Our target was the exodeoxyribonuclease 7 small subunit from Actinomycetes.

Target sequence: MPKKADTPTPDVPDAAPPAASINAGIADLGYEQARDELVEIVARLESGRVGLEESMTLWQRGEALADRCEAWLDEAQSRLQAVTDAPTD

Starting minibinder sequence: MSFKEKIAELIDIVEEKRKKLFSLLDELEKEKSKKNREELIAEIKRIRDEGRRNMKKKKELFHEKVKKMLRNKAKKYGEYFSESDWAEYDLVQ

Here is the predicted structure of the unmutated complex.
């Protein structure tokens, strides 16, 4: 929660929900976006300027970003299987 | 090399292997020689297996480095997480 003072606009969406919101949008990220975001997460963690609770949130999102990168290899595996399973040549 | 640079390198390595895999898959779809197809399939499998091993190892390194950094941060700056708070993040992750 970036602001702790009384919120003047209650129809503004509240703080993100737990882990599911932390990982929102990761499935749609391309390579450059995922790289840049993971590097930014690590930079914030190394700076020491982030509180421990936010640091844990950033860690969780960084792990999800790494998992996203692994999923890109799964697409290659699926395509290889399709090519080798369809020997119509 | 800093930790953030190592993480960027992790992503770059995965993308390089992904690009190579898709390039070889494109060649395989066009290749008609049985010998050349078999060679392409073998190379694709080698790069896929290497990519999976590299990604698994680098994910483990990322997890352990960040976890150690967070534990040291909590200890050093006086912020307190209960044992159950740490267990939730460590064991679920």
């Amino acid at each position: 929660m970036p602001k702790k003072a009384d919120t003047p606009t209650p129809d503004v969406p509240d703080a993100a929900p737990p882990a599911a919101s932390i990982n929102a949008g990761i499935a749609d990220l391309g390579y450059e976006q995922a790289r840049d975001e993971l590097v930014e997460i690590v930079a914030r963690l190394e700076s020491g300027r982030v509180g421990l609770e936010e640091s844990m949130t950033l860690w969780q999102r960084g792990e999800a970003l790494a998992d996203r990168c692994e999923a890109w290899l799964d697409e290659a595996q699926s395509r290889l299987q399709a090519v080798t399973d369809a020997p119509t040549d | 090399m800093s930790f953030k640079e190592k993480i960027a390198e992790l992503i770059d390595i995965v993308e390089e292997k992904r690009k190579k895999l898709f390039s070889l898959l494109d060649e395989l779809e066009k290749e008609k020689s049985k010998k050349n197809r078999e060679e392409l399939i073998a190379e694709i499998k080698r790069i896929r297996d290497e990519g999976r091993r590299n990604m698994k190892k680098k994910k483990e390194l990322f997890h352990e480095k960040v976890k150690k950094m967070l534990r040291n941060k909590a200890k050093k700056y006086g912020e307190y997480f209960s044992e159950s708070d740490w267990a939730e993040y460590d064991l679920v992750q």

Every structure and binding outcome here was predicted by computation, and none was measured.

## Trial 1: F62D

We began in the binder's second helix with F62D, and predicted affinity fell sharply. The phenylalanine had lain against the target's L38, W59, G62 and E63; with aspartate, the binder could not be placed reliably. A short, charged side chain probably suited this largely hydrophobic patch poorly. The starting design remained the parent, the running best on which each trial was built.

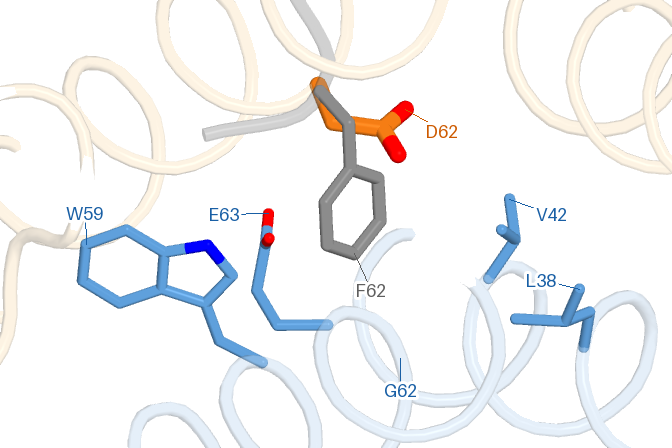
F62D, with the old side chain in gray, the new one in orange, and target residues L38, V42, W59, G62 and E63 in blue. These views use one predicted model apiece and draw its polar contacts as dashes; some don't hold up in repeat predictions, and the text doesn't count them.

## Trial 2: Y89T

Y89T, in the third helix, left predicted affinity about the same. Tyrosine had rested on the target's M56 and W59, whereas threonine found no consistent partner, and binder residues L70 and F81 also left M56. Those contacts seemed dispensable, and the parent stayed.

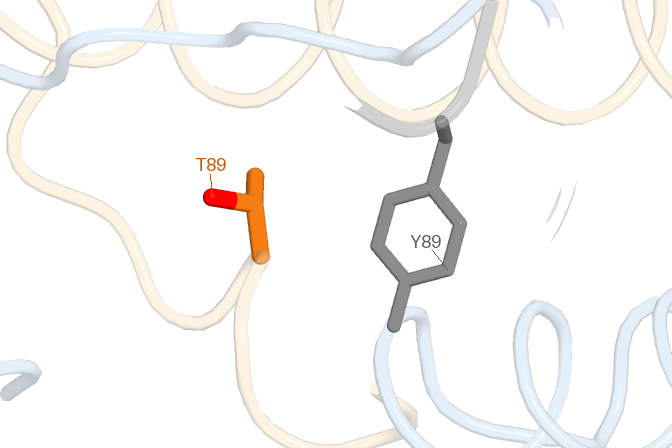
Y89T, with the old binder overlaid on the new pose and no target residue near enough to draw.

## Trial 3: K59Q

With K59Q in the second helix, predicted affinity held steady. Lysine's salt bridges to the target's D67 and E70 gave way to a hydrogen bond with D67 and contact with A66. The neutral amide may have made up for the lost charge pairing, but it was not kept.

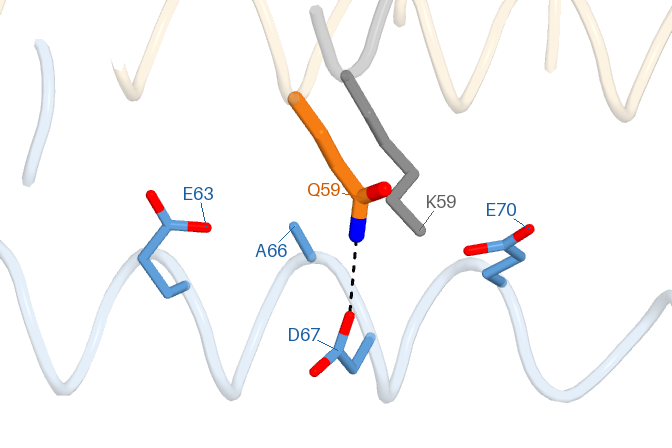
K59Q beside target residues E63, A66, D67 and E70.

## Trial 4: Y89F

Back in the third helix, Y89F made no real difference to predicted affinity. Phenylalanine, which is tyrosine without the hydroxyl, still met the target's M56 and W59. The hydroxyl apparently contributed little, and the parent was unchanged.

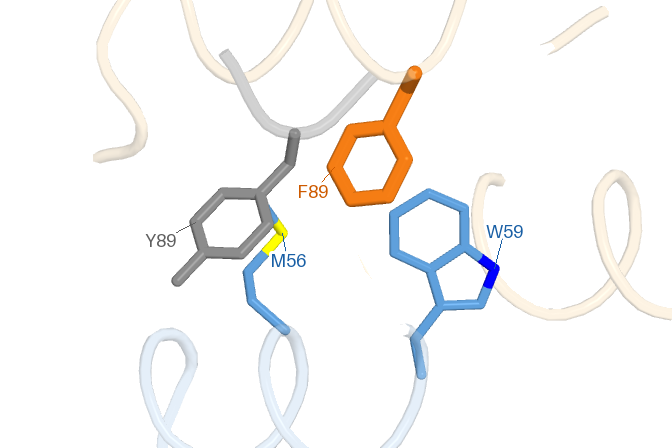
Y89F with target residues M56 and W59, the old binder overlaid on the new pose.

## Trial 5: Y89L

Next came Y89L, and predicted affinity stayed level. Leucine kept the contact with the target's W59 but gave up M56. Aromatic, aliphatic and small polar side chains had now fared alike, suggesting that little depended on this position. Tyrosine stayed.

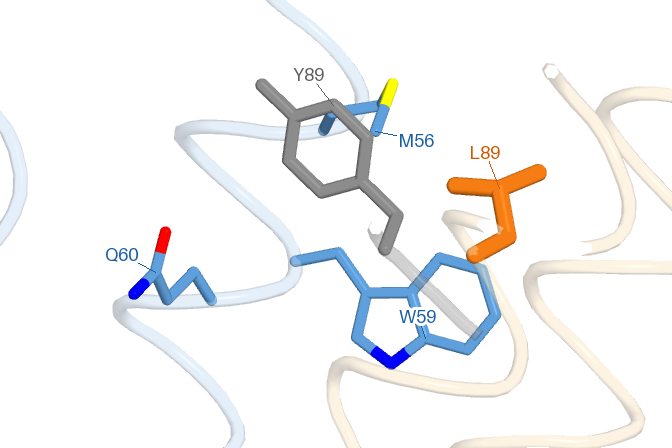
Y89L near target residues M56, W59 and Q60.

## Trial 6: K65L

K65L, in the second helix, raised predicted affinity. Lysine had made no lasting contact, while leucine settled against the target's V42, L45 and E46. It plausibly extended the hydrophobic surface around the binder's F62. Contacts shifted elsewhere too, including a new salt bridge from binder E15 to target R35. This variant became the parent.

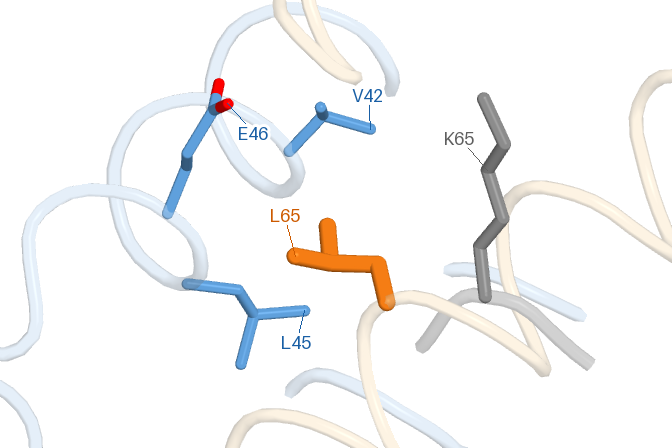
K65L with target residues V42, L45 and E46.

## Trial 7: F22L/R37Y/L70S

F22L/R37Y/L70S changed the first and second helices together, and predicted affinity dropped steeply. In the parent, F22 had met the target's W72, E75 and A76, while R37 only grazed target V83 and T88, and L70 brushed target L52 and S55. The variant, which was discarded, had no dependable bound arrangement. Losing the aromatic ring might have mattered, but the mutations could not be judged separately.

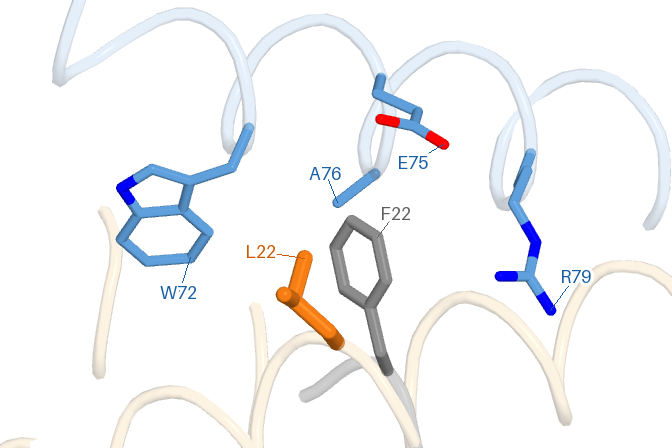
F22L with target residues W72, E75, A76 and R79, the variant overlaid on the parent's pose.

## Trial 8: E88F

With E88F in the third helix, predicted affinity rose substantially. Glutamate had hardly reached the target's M56; phenylalanine nestled among L52, S55, M56 and W59. A ring presumably covered this mostly nonpolar surface better than a carboxylate, which prefers water. The gain came despite a lost hydrogen bond between binder H63 and target E63, and E88F joined K65L in the parent.

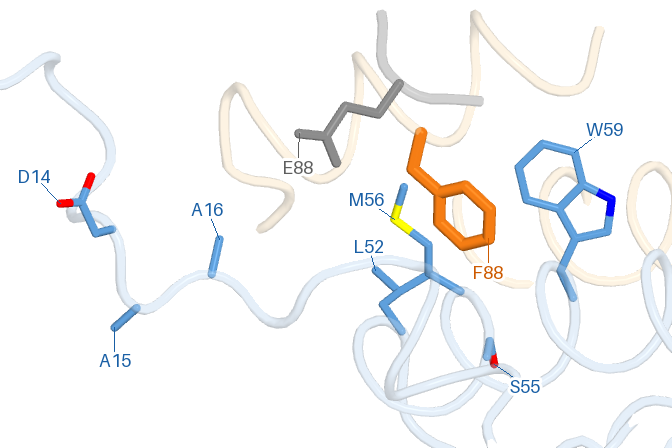
E88F with target residues including L52, S55, M56 and W59.

## Trial 9: R18F/L21M/K59L

R18F/L21M/K59L, spanning the first two helices, brought a large fall in predicted affinity. F18 kept arginine's contacts with the target's Y31 and W72 and added C69 and L73. However, M21 lost target W72, and L59 could form no salt bridges to target D67 and E70. Since K59Q had shed those bridges harmlessly in an earlier parent, their loss alone seemed an incomplete explanation. The set was dropped.

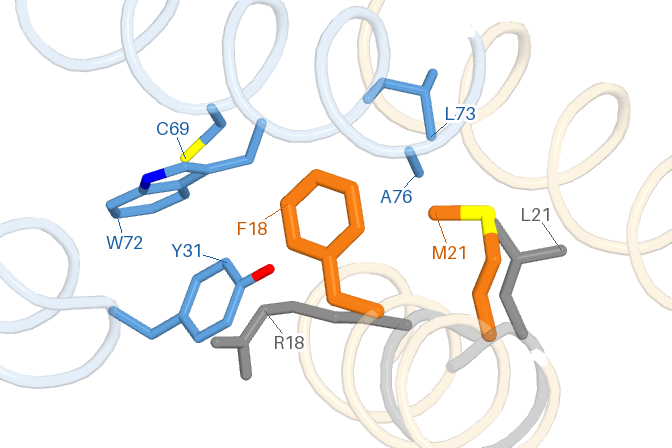
R18F/L21M with target residues Y31, C69, W72, L73 and A76.

## Trial 10: R18L/K59R/M69F

In the same helices, R18L/K59R/M69F lowered predicted affinity. Yet each new side chain reached more of the target: L18 added L73, R59 added a salt bridge to E63, and F69 added G48 and V50. Some contacts elsewhere disappeared, including binder K4 with target A43, but nothing clearly explained the result. The parent stood.

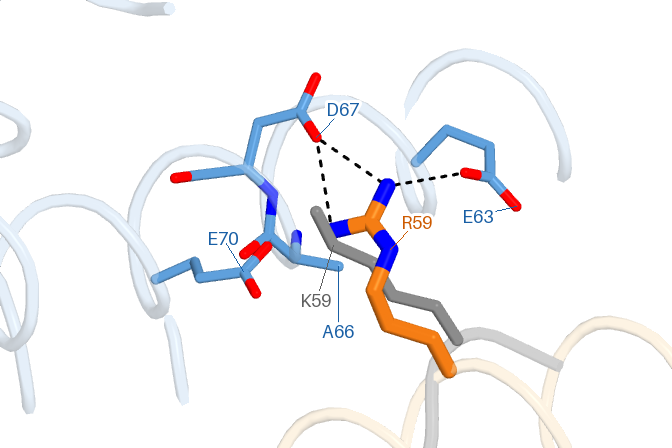
K59R with target residues E63, A66, D67 and E70.

## Trial 11: R18M

R18M came alone, in the first helix, and predicted affinity fell. Methionine kept the target's W72 and gained L73 but let go of Y31, while binder V14 also left target W72. Contact with Y31 may have been useful here, although the surrounding shifts left that uncertain. Arginine stayed in the parent.

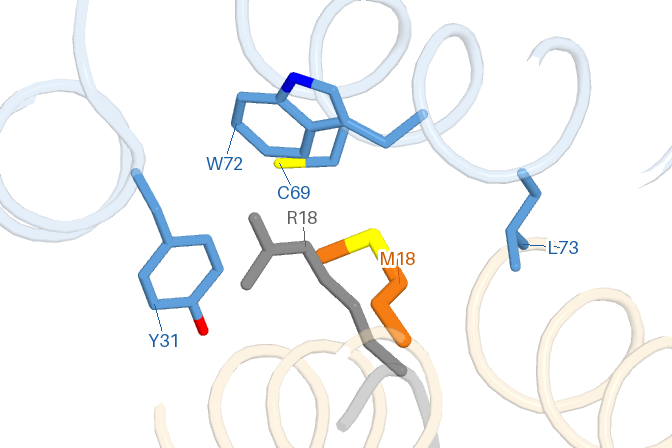
R18M with target residues Y31, C69, W72 and L73.

## Trial 12: L21M

A helical turn away, L21M on its own also reduced predicted affinity. Leucine had touched the target's W72 and A76, and methionine retained only A76. The salt bridge from binder E15 to target R35 vanished as well, though binder D12 formed one instead. Branched leucine perhaps fitted better than flexible methionine, which could have contributed to the fall in trial 9. Leucine was retained.

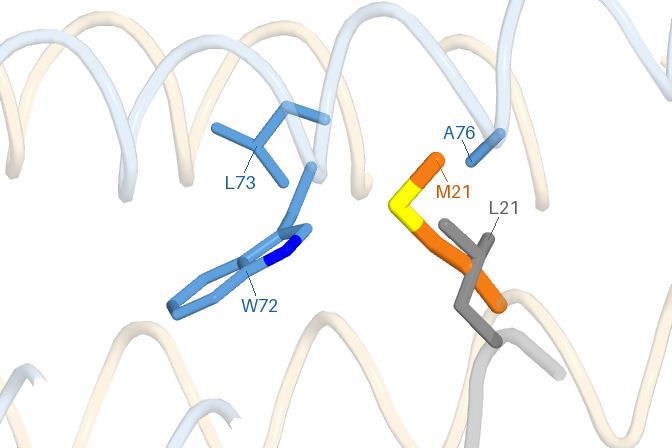
L21M with target residues W72, L73 and A76.

## Trial 13: V66G

After V66G in the second helix, predicted affinity went down. Valine had sat against the target's W59, which glycine scarcely reached, and binder F88 lost target L52 and S55. Removing the side chain probably loosened this hydrophobic cluster, and glycine may also have destabilized the helix. The mutation was set aside.

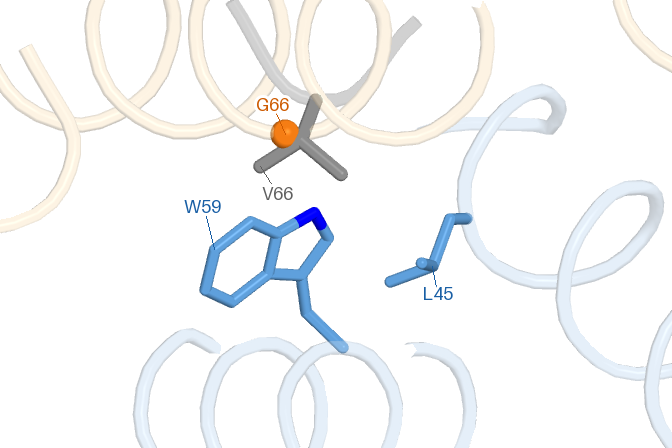
V66G with target residues L45 and W59.

## Trial 14: I11L/R18L/K58I

I11L/R18L/K58I altered the first two helices, and predicted affinity rose. Where isoleucine had met only the target's R35, L11 also reached L38 and C69 and made a backbone hydrogen bond to Y31. L18 kept target Y31 and W72 and added L73, while I58 touched target L38 more lightly than lysine had.

A closer fit at position 11 was a plausible cause, but no variant isolated it. Binder V14 and L21 both lost target W72 here, so those losses alone were unlikely to explain the earlier falls. The whole set passed into the parent.

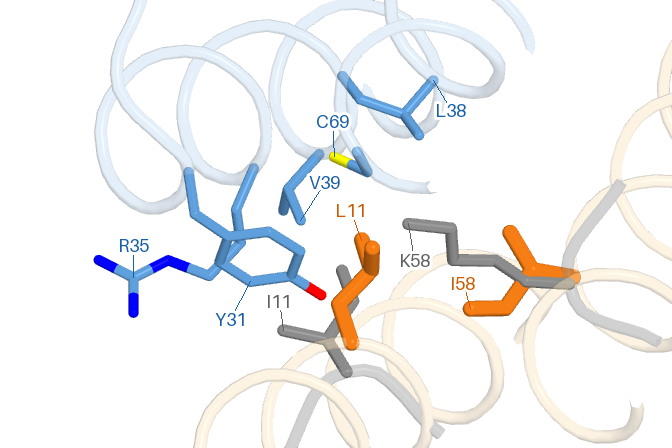
I11L/K58I with target residues Y31, R35, L38, V39 and C69.

## Trial 15: K4N

K4N, near the start of the first helix, left predicted affinity essentially unchanged. Lysine's packing against the target's V39 and A43 was replaced by a hydrogen bond to the backbone of V39. The binder's backbone bond to target E46 survived, which may explain the tolerance. The parent kept lysine.

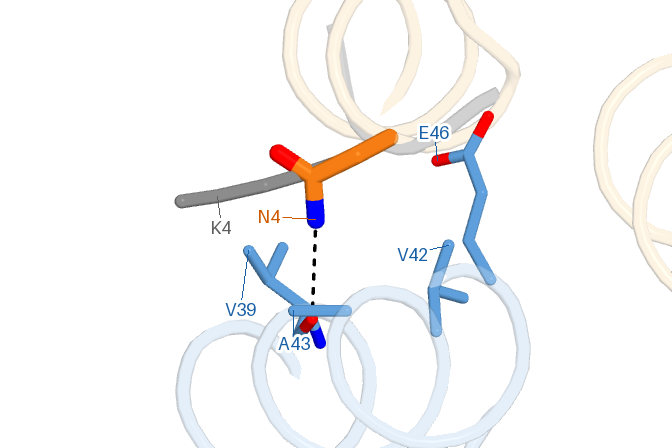
K4N with target residues V39, V42, A43 and E46.

## Trial 16: K4L

At the same position, K4L gave a predicted affinity much like the parent's. Leucine preserved lysine's contacts, including the backbone bond to target E46, and added target V42. Losses elsewhere, such as the hydrogen bond from binder R48 to target Q77, may have offset the extra packing. It was not adopted.

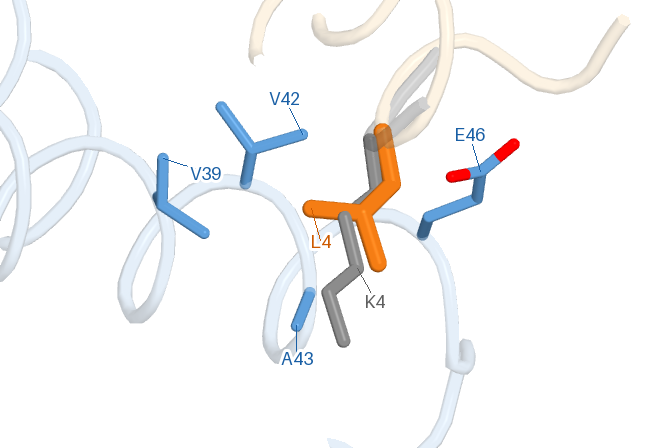
K4L with target residues V39, V42, A43 and E46.

## Trial 17: K73Y

K73Y, late in the second helix, did not appreciably move predicted affinity. Like lysine, tyrosine hydrogen-bonded to the backbone of the target's V50 and leaned on L52. Both offered a nonpolar body with a donor at its tip, so the charge appeared unnecessary. The parent remained.

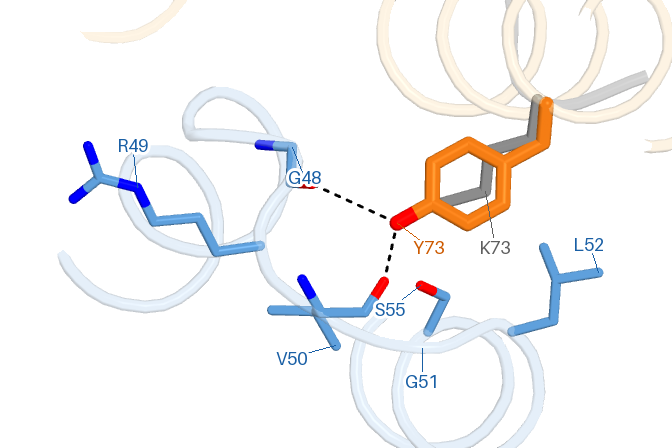
K73Y with target residues G48 through L52, and S55.

## Trial 18: E15L/L25I/L28A

E15L/L25I/L28A ran along the first helix, and predicted affinity came out about even. L15 kept the target's Y31 and gave up the salt bridge to R35, but it also removed a negative charge from beside target E32. I25 lost target L80, and A28 only skimmed target V83. These effects might have cancelled, or each might have been small. None was carried forward.

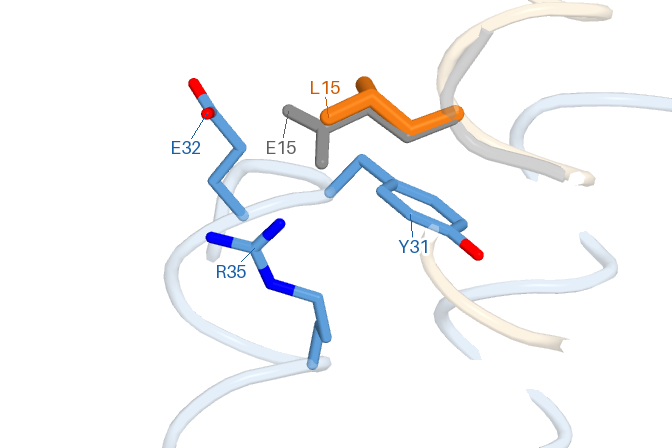
E15L with target residues Y31, E32 and R35.

## Trial 19: I7N

With I7N, also in the first helix, predicted affinity stayed roughly where it was. Isoleucine had rested against the target's V42, and polar asparagine made only glancing contact. Perhaps this mattered little because binder F62 and L65 also covered V42 in the parent, which was kept.

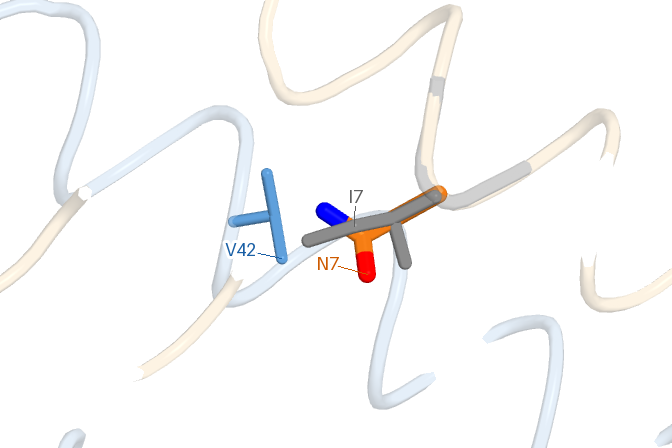
I7N beside target residue V42.

## The overall best design

The best design came from trial 14 and carried I11L/R18L/K58I/K65L/E88F. Its predicted affinity stood far above that of the starting design, and its interface was modelled with confidence.

Final sequence: MSFKEKIAELLDIVEEKLKKLFSLLDELEKEKSKKNREELIAEIKRIRDEGRRNMKKIKELFHELVKKMLRNKAKKYGEYFSESDWAFYDLVQ

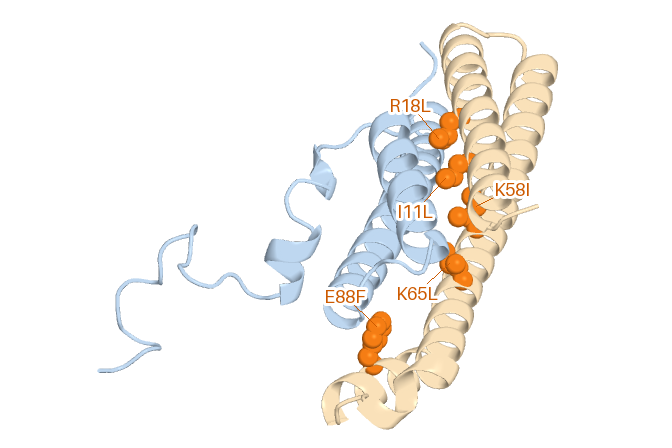
The final complex, with the target in pale blue, the binder in pale orange, and side chains that differed from the start as orange spheres.

So what did this target want? Above all, the predictions favored hydrophobic coverage of its L38, V42, L45, L52, M56 and W59. That meant aromatic rings at binder positions 62 and 88, leucine at 65 and valine at 66. Along the binder's first helix, they preferred leucine over methionine at 21, and favored leucines at 11 and 18, though only as a set with isoleucine at 58.

The best model also placed binder F22 against target E75 and A76, and paired binder D26 and E29 with target R79, and binder R52 with target E70 and D74, although none of these was tested alone. Binder positions 4, 7, 59, 73 and 89 tolerated the single mutations tried.

The predictions argued against aspartate at binder position 62, glycine at 66, methionine at 18 or 21, and the original charged residues at 65 and 88. Extra contacts were not enough in themselves: the clearest predicted gains came where a charged side chain that hardly engaged the target gave way to a hydrophobic one facing nonpolar surface.